Student: The target is a Cro/CI family transcriptional regulator from Shewanella algae.

Target sequence: MKKATAIQFFGTQTNLARFLTEAGYRVSQPAVSKWPDVIPELWAYRLESLTNGKLAFSKDLASKAA

Starting antibody Fv: VH: EVQLVQSGAEVKKPGESLKISCKGSGYTFTDYLISWVRQMPGKGLEWMGFIDDLESAINYAPSFQGQVTISADKSISTAYLQWSSLKASDTAMYYCARGLSASRPTILGSWGQGTLVTVSS VL: DIQMTQSPSSLSASVGDRVTITCRASQSILKFLAWYQQKPGKAPKLLIYAASKLQSGVPSRFSGSGSGTDFTLTISSLQPEDFATYYCQQNVVTPYTFGQGTKVEIK

Backbone model:
Amino acid sequence: MKKATAIQFFGTQTNLARFLTEAGYRVSQPAVSKWPDVIPELWAYRLESLTNGKLAFSKDLASKAA
Amino acid sequence: EVQLVQSGAEVKKPGESLKISCKGSGYTFTDYLISWVRQMPGKGLEWMGFIDDLESAINYAPSFQGQVTISADKSISTAYLQWSSLKASDTAMYYCARGLSASRPTILGSWGQGTLVTVSS
Amino acid sequence: DIQMTQSPSSLSASVGDRVTITCRASQSILKFLAWYQQKPGKAPKLLIYAASKLQSGVPSRFSGSGSGTDFTLTISSLQPEDFATYYCQQNVVTPYTFGQGTKVEIK
Repeated sequence: MKKATAIQFFGTQTNLARFLTEAGYRVSQPAVSKWPDVIPELWAYRLESLTNGKLAFSKDLASKAA
Repeated sequence: EVQLVQSGAEVKKPGESLKISCKGSGYTFTDYLISWVRQMPGKGLEWMGFIDDLESAINYAPSFQGQVTISADKSISTAYLQWSSLKASDTAMYYCARGLSASRPTILGSWGQGTLVTVSS
Repeated sequence: DIQMTQSPSSLSASVGDRVTITCRASQSILKFLAWYQQKPGKAPKLLIYAASKLQSGVPSRFSGSGSGTDFTLTISSLQPEDFATYYCQQNVVTPYTFGQGTKVEIK
């Protein structure tokens, strides 16, 4: 999962960080900013689970039909 | 005092181009998102997208992607919404709005007065 | 896209009435919900953010509640100046969709 794909999904790094934190996985926006271009696997798994697969491990889900 | 002042009403014909503006004052322009919201006559609010001038990022709602261009000029604290070729269905009120705070950047805390765009032959 | 459905679409009430407007999200938005008021010919105004937090300068008769998919805006004692259309908006997942609006009329 590419960080840019997740940021586009939530609109901002702040929303991404707040979404995870409010879902019970405390993380700050500065910490998200320091993530590599590919989201660490644990965070990618959490995002996939919390979004019911709308964000998936593979960043290529953007090609899925609407 | 935070203020967003939009450009004046526009009357246009189909096929013409248009660029409307939203000038922010009373805050540091680059610290906040500027969002655009459409309201068609007698209809509800539609989120069009935002520009984040600090991160040089633009986000569009899918139905507006490729239909409009959102931009900004931070040197004059101004955001823009523009069309290359207007349609009659673009007739609407257009609002700009600023994010509420750094920690809640996508809540629309301050609103411009609106710009009425009328497109008719 | 997350669909936001408001209920009712319109209502009529007397000054002093308790008014309740609901908003339902098509999937969980946690507490990423805002309420806006729009009077005829005017720009919208933020009332409530984060589902329940009152914006500065908004009268205390306005309150919000809910999380997940079901949210409520309450006006505890309706005043003549509360004649307006009210919109909910989710602001967690792009596009940040609005509800269709609820028009409140004063008898």

Every structure and change in binding discussed here is a computational prediction, not a measurement.

With the heavy (HC) and light (LC) chains each numbered sequentially, what does HC L33G with LC V92T/Y96R do?

Tutor: HC L33 in CDR-H1 grazes target T12. In CDR-L3, V92 rests against target F10 and F19, while Y96 hydrogen-bonds to target N15 and the F10 backbone. The calculation strongly disfavors this step. No reliable binding pose emerges, so new contacts are unknown, though losing the tyrosine's bonds may contribute.

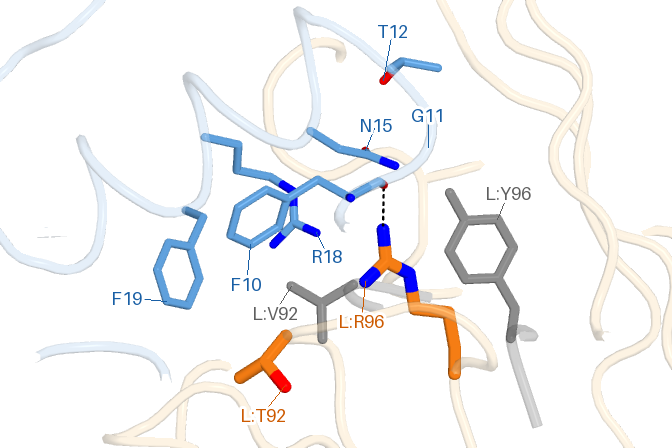
LC V92T/Y96R near target F10, N15 and F19, with old side chains gray, new ones orange and target residues blue. Dashes in these pictures mark polar contacts in a single prediction; some don't hold up in repeat predictions, and the text doesn't count them.

Student: What about HC D52Y/P105V with LC S52D?

Tutor: HC D52 in CDR-H2 and LC S52 in CDR-L2 make no lasting contact, while P105 in CDR-H3 lies against target T14. The step is predicted to be advantageous, giving the best design so far, on which subsequent mutations build.

HC Y52 now meets target T12, HC V105 stays against T14, and LC D52 remains unengaged. Nearby, HC E55 gains contact with target T12 and Q13, including a hydrogen bond to the Q13 backbone, although LC Y96 loses its N15 bond. The added ring plausibly extends the interface around T12, but its effect is not isolated.

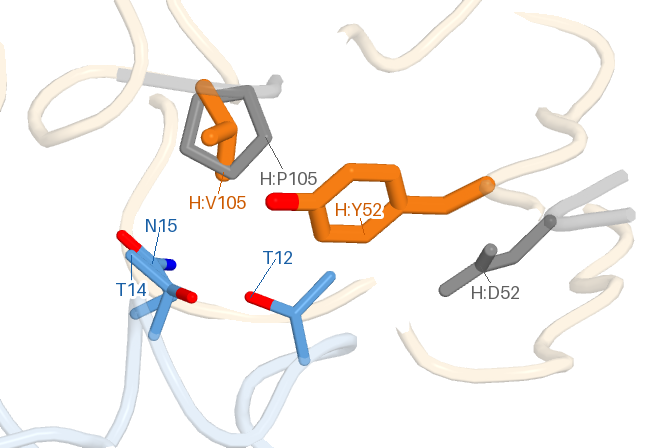
HC D52Y/P105V beside target T12, T14 and N15.

Student: And HC R104W with LC F32R/Y96T?

Tutor: R104 in CDR-H3 presses against target R18, pairing like charges. F32 in CDR-L1 covers target R18, F19 and E22, and LC Y96 bonds to the F10 backbone. The combination is predicted to be very damaging. It has no dependable pose, perhaps partly because LC R32 would bring another positive charge toward R18.

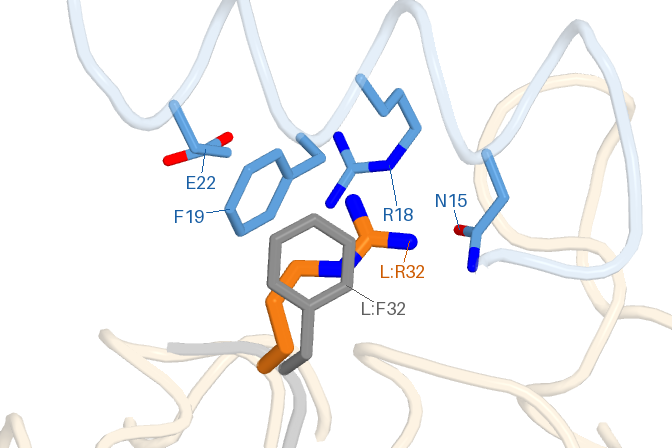
LC F32R, overlaid on the earlier pose, near target R18, F19 and E22.

Student: How does HC L33P with LC Q27V/F32M/Y96S fare?

Tutor: HC L33 brushes target T12, and Q27 in CDR-L1 brushes target K54. LC F32 and Y96 hold the contacts just described. This is heavily disfavored, with no credible complex. Removing both aromatic rings may cost too much contact surface.

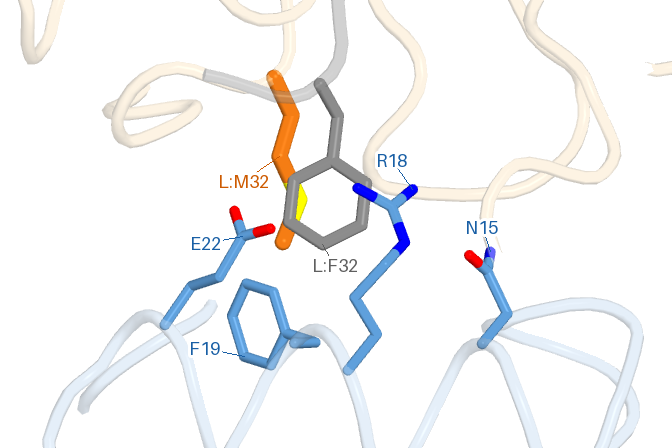
LC F32M beside target R18, F19 and E22.

Student: What happens with HC R104Y/T106S and LC V92Y?

Tutor: In CDR-H3, R104 touches target R18 and T106 touches N15. LC V92 sits against target F10 and F19, its backbone bonding to N15. The prediction is severe damage, and the pose is uncertain. Tyrosine may be too bulky for the valine's place.

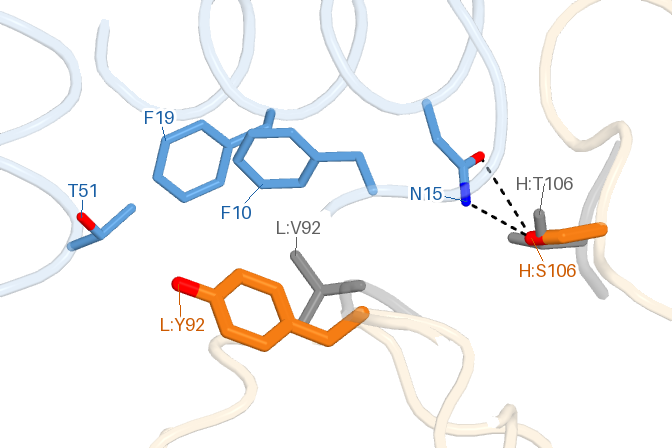
LC V92Y and HC T106S near target F10, N15 and F19.

Student: And HC F50L/E55K/S103N with LC V92P?

Tutor: In CDR-H2, F50 covers target G11 and T12, while E55 hydrogen-bonds to the target's Q13 and T14 backbone and T14 side chain. The backbones of HC S103 and LC V92 bond to target R18 and N15, respectively. The calculation sharply disfavors this set and cannot place it reliably. One possible cause is that lysine cannot accept hydrogen bonds as glutamate does.

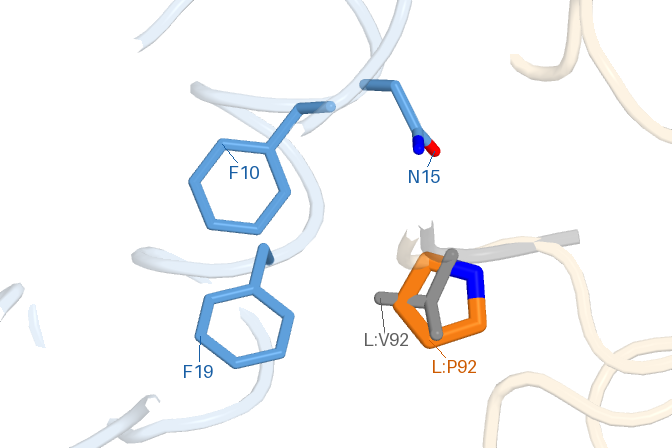
LC V92P beside target F10, N15 and F19.

Student: What of HC E55Y/N59G with LC F32H/V93Y?

Tutor: HC E55 engages target T12 through T14, and N59 in CDR-H2 skims target Q8 and G11. LC F32 covers the target's F19 patch, and LC V93 contacts F9. These mutations are predicted to be highly damaging. No trustworthy pose remains, possibly because both chains' contacts are disturbed together.

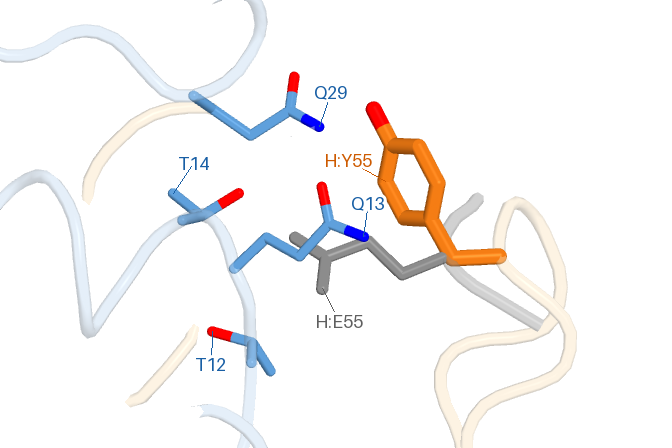
HC E55Y, overlaid on the earlier pose, near target T12, Q13 and T14.

Student: How about HC Y32L/A57S/R104S/V105P?

Tutor: Y32 in CDR-H1 and A57 in CDR-H2 lack stable contacts, while HC R104 and V105 touch target R18 and T14. The step is disfavored by the calculation. HC L32 stays unengaged, S57 grazes target G11, S104 scarcely reaches R18, and P105 still meets T14. Target N15 gains a bond to LC Y96 but loses one to LC V92. Relieving charge repulsion apparently is not enough in this combination.

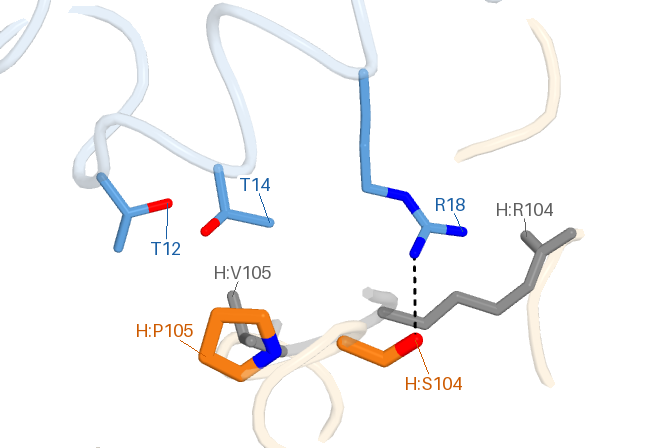
HC R104S/V105P near target T12, T14 and R18.

Student: And HC Y52W/E55R with LC L30Y/Y96H?

Tutor: HC Y52 and E55 hold the target's T12 region. L30 in CDR-L1 nestles against target F19, E22 and A23, and LC Y96 bonds to the F10 backbone. This is strongly disfavored, leaving the pose unresolved. Larger side chains may crowd the target surface.

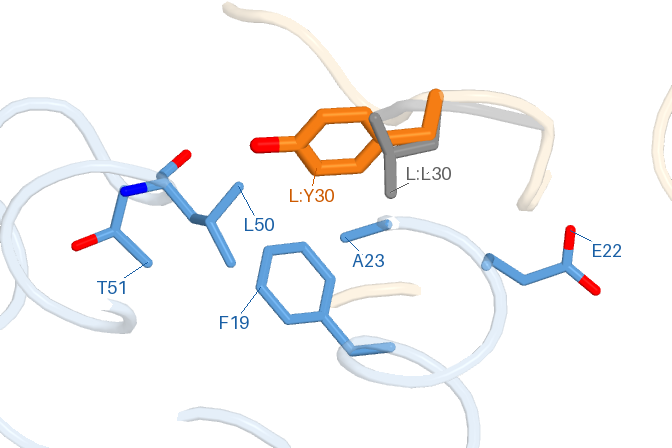
LC L30Y, overlaid on the earlier pose, near target F19, E22 and A23.

Student: What does HC F50Y/Y52W/R104N with LC Y96F do?

Tutor: HC F50 and Y52 meet target T12, HC R104 meets R18, and LC Y96 bonds to the F10 backbone. The step is predicted to be very damaging, with no convincing pose. Even aromatic swaps alter size and bonding, and losing the LC Y96 hydroxyl could matter.

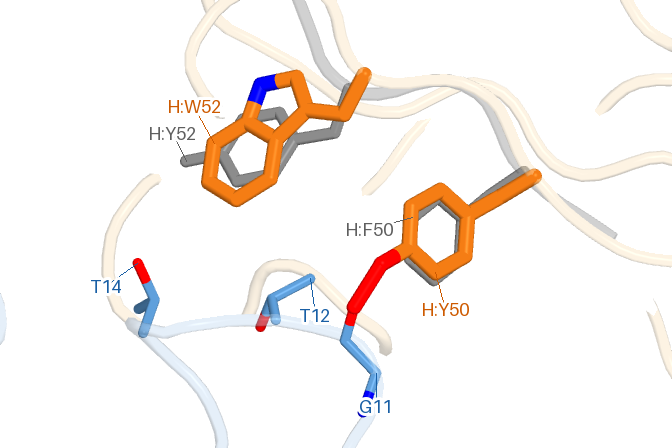
HC F50Y/Y52W beside target G11, T12 and T14.

Student: And HC E55L with LC L30I/T94N/Y96E?

Tutor: HC E55 bonds to target Q13 and T14, and LC L30 touches the F19 patch. In CDR-L3, T94 and Y96 bond to the target backbone from Q8 to F10. The calculation heavily disfavors the set. Its placement is unclear, plausibly because several hydrogen-bonding side chains change at once.

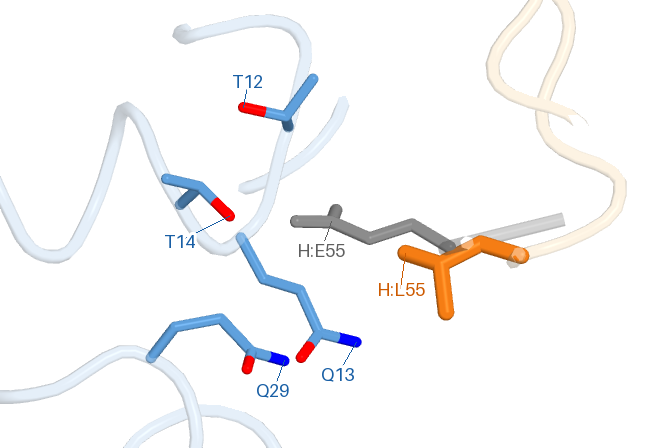
HC E55L, overlaid on the earlier pose, near target T12, Q13 and T14.

Student: What about HC I58L/A102K/R104D with LC T94V?

Tutor: I58 in CDR-H2 has no persistent contact, A102 in CDR-H3 grazes target T14, and HC R104 faces R18. LC T94 bonds to the backbone of target Q8 and F9. The calculation favors this step, which becomes the best design so far.

HC D104 forms a salt bridge with target R18, while HC L58 and K102 add no contact. LC V94 gives up the hydroxyl's bonds but keeps its backbone bond to target F9, and LC V93 gains contact with F10. Target N15 loses its packing with HC T106 and its bond to LC V92. Turning repulsion into attraction is the likeliest benefit, though the mutations are not tested separately.

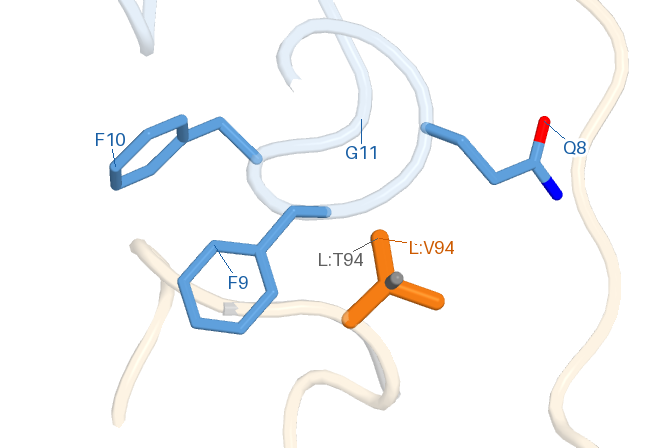
LC T94V beside target Q8, F9 and F10.

Student: How does HC L33P/Y52A with LC F32Y do?

Tutor: Target T12 touches HC Y52 and, faintly, HC L33. LC F32 covers target R18, F19 and E22. The mutations are predicted to be severely damaging, and no pose is secure. Alanine may leave a gap at T12, and proline may distort CDR-H1.

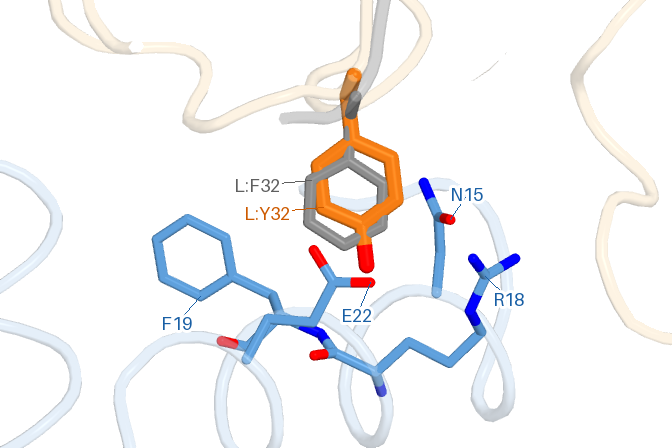
LC F32Y near target R18, F19 and E22.

Student: And HC Y52D/K102Q with LC V94T?

Tutor: HC Y52 rests on target T12, HC K102 skims T14, and LC V94 pairs backbones with F9. This is strongly disfavored and lacks a reliable pose. Losing the ring may matter, but the starting design has a pose with HC D52 and LC T94, so the contacts do not fully explain it.

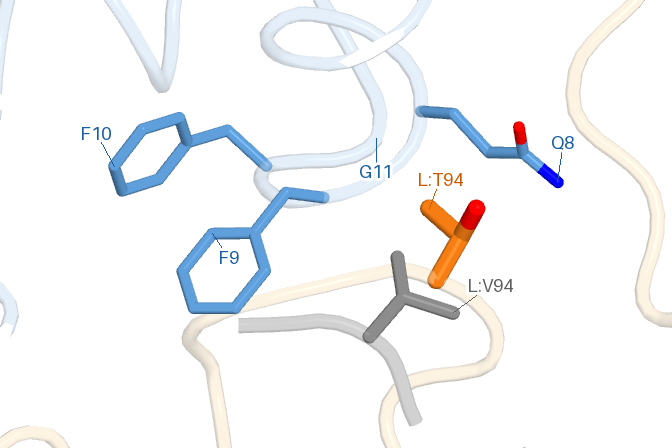
LC V94T beside target Q8, F9 and F10.

Student: What of HC Y52F/S103G with LC L30N/Y96R?

Tutor: HC Y52 contacts target T12, and the HC S103 backbone bonds to R18. LC L30 meets the target's F19 patch, while LC Y96 bonds to F10 and, again, N15. Heavy damage is predicted, with no clear pose. Polar asparagine may suit that largely nonpolar patch poorly.

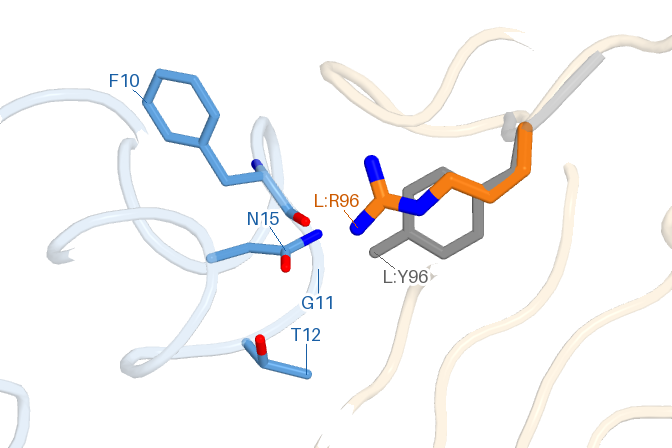
LC Y96R, overlaid on the earlier pose, near target F10 and N15.

Student: How about HC A57S/N59T with LC F32N/V94L?

Tutor: HC A57 brushes target G11, and HC N59 bonds to Q8. LC F32 covers target R18, F19 and E22, and LC V94 bonds to F9. The calculation sharply disfavors this step.

LC N32 hydrogen-bonds to target R18 and E22 but leaves F19. LC L94 keeps the backbone bond and reaches target G11, which HC S57 still brushes. HC T59 disengages, and HC S103 loses its R18 bond. The new polar contacts seemingly cannot repay the lost packing and bonds.

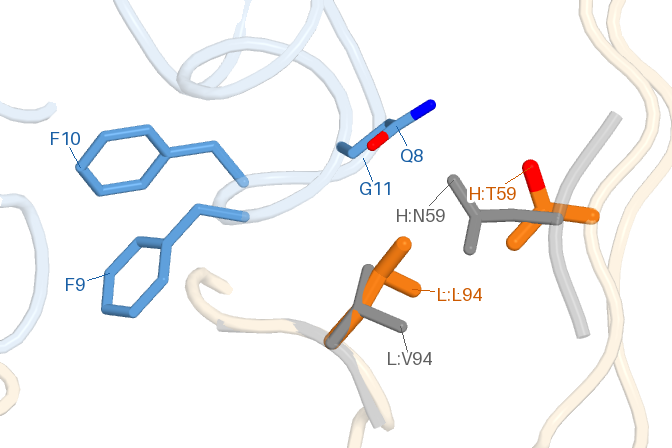
LC V94L and HC N59T near target Q8, F9 and G11.

Student: And HC L33W/S103T with LC L30V/Y96I?

Tutor: HC L33 grazes target T12, and HC S103 bonds to R18. LC L30 lies on the target's F19 patch, and LC Y96 bonds to F10 and N15. This is predicted to be highly damaging, and the pose is undetermined. Isoleucine cannot replace the tyrosine's hydrogen bonds, which may contribute.

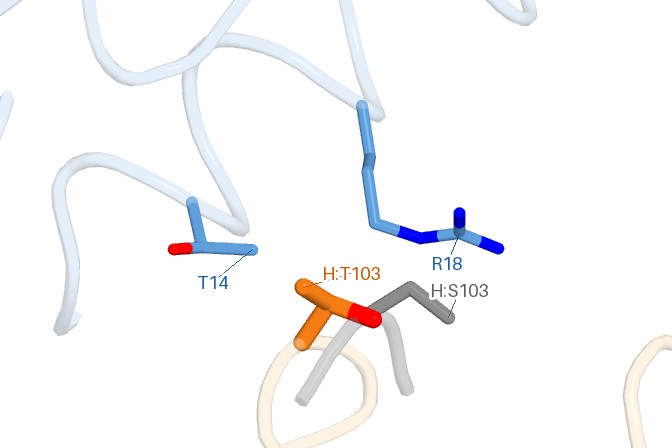
HC S103T, overlaid on the earlier pose, near target T14 and R18.

Student: What happens with HC Y52L/E55D/N59E and LC V94L?

Tutor: HC Y52 and E55 engage target T12 through T14, HC N59 bonds to Q8, and LC V94 bonds to F9. The set is strongly disfavored, without a dependable pose. Aspartate keeps glutamate's charge but may fall short of its partners.

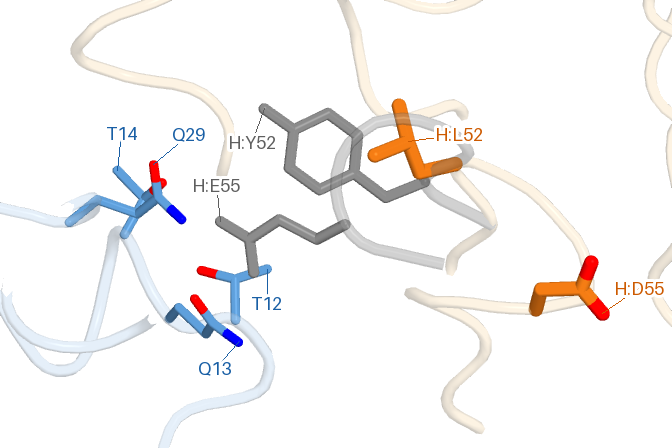
HC Y52L/E55D, overlaid on the earlier pose, near target T12, Q13 and T14.

Student: Which design is best overall?

Tutor: The one carrying HC D52Y/I58L/A102K/R104D/P105V and LC S52D/T94V. The calculation strongly favors it over the start, with moderate confidence in its interface.

Its sequence: VH: EVQLVQSGAEVKKPGESLKISCKGSGYTFTDYLISWVRQMPGKGLEWMGFIYDLESALNYAPSFQGQVTISADKSISTAYLQWSSLKASDTAMYYCARGLSKSDVTILGSWGQGTLVTVSS VL: DIQMTQSPSSLSASVGDRVTITCRASQSILKFLAWYQQKPGKAPKLLIYAADKLQSGVPSRFSGSGSGTDFTLTISSLQPEDFATYYCQQNVVVPYTFGQGTKVEIK

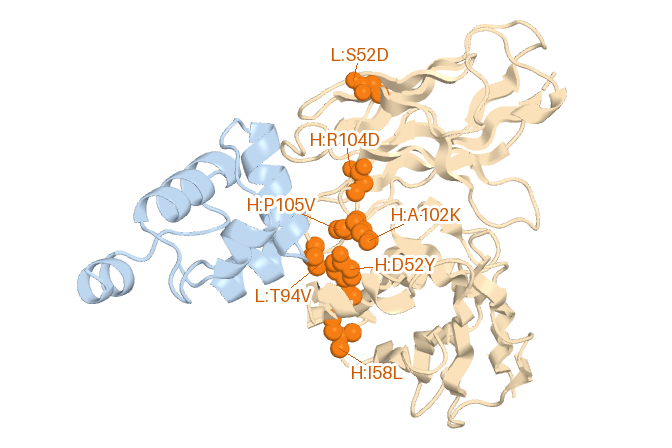
The final complex, with the target pale blue, the binder pale orange and side chains that differ from the start as orange spheres.

Student: What does this target want from a binder?

Tutor: On the heavy chain, the predictions favor aromatic F50 and Y52 over target G11 and T12, glutamate at 55 reaching target Q13 and T14, and aspartate at 104 opposite target R18. Hydrogen bonds from HC N59, S103 and T106 support these.

On the light chain, they favor nonpolar L30, F32, V92 and V93 around target F9, F10 and F19, a backbone bond from position 94 to target F9, and Y96 bonding to target F10 and N15.

They argue against positive charge near target R18, extra bulk at LC 30 or 92, and replacing HC Y52, HC E55, LC F32 or LC Y96, even conservatively. Because every step combines mutations, these preferences remain inferences.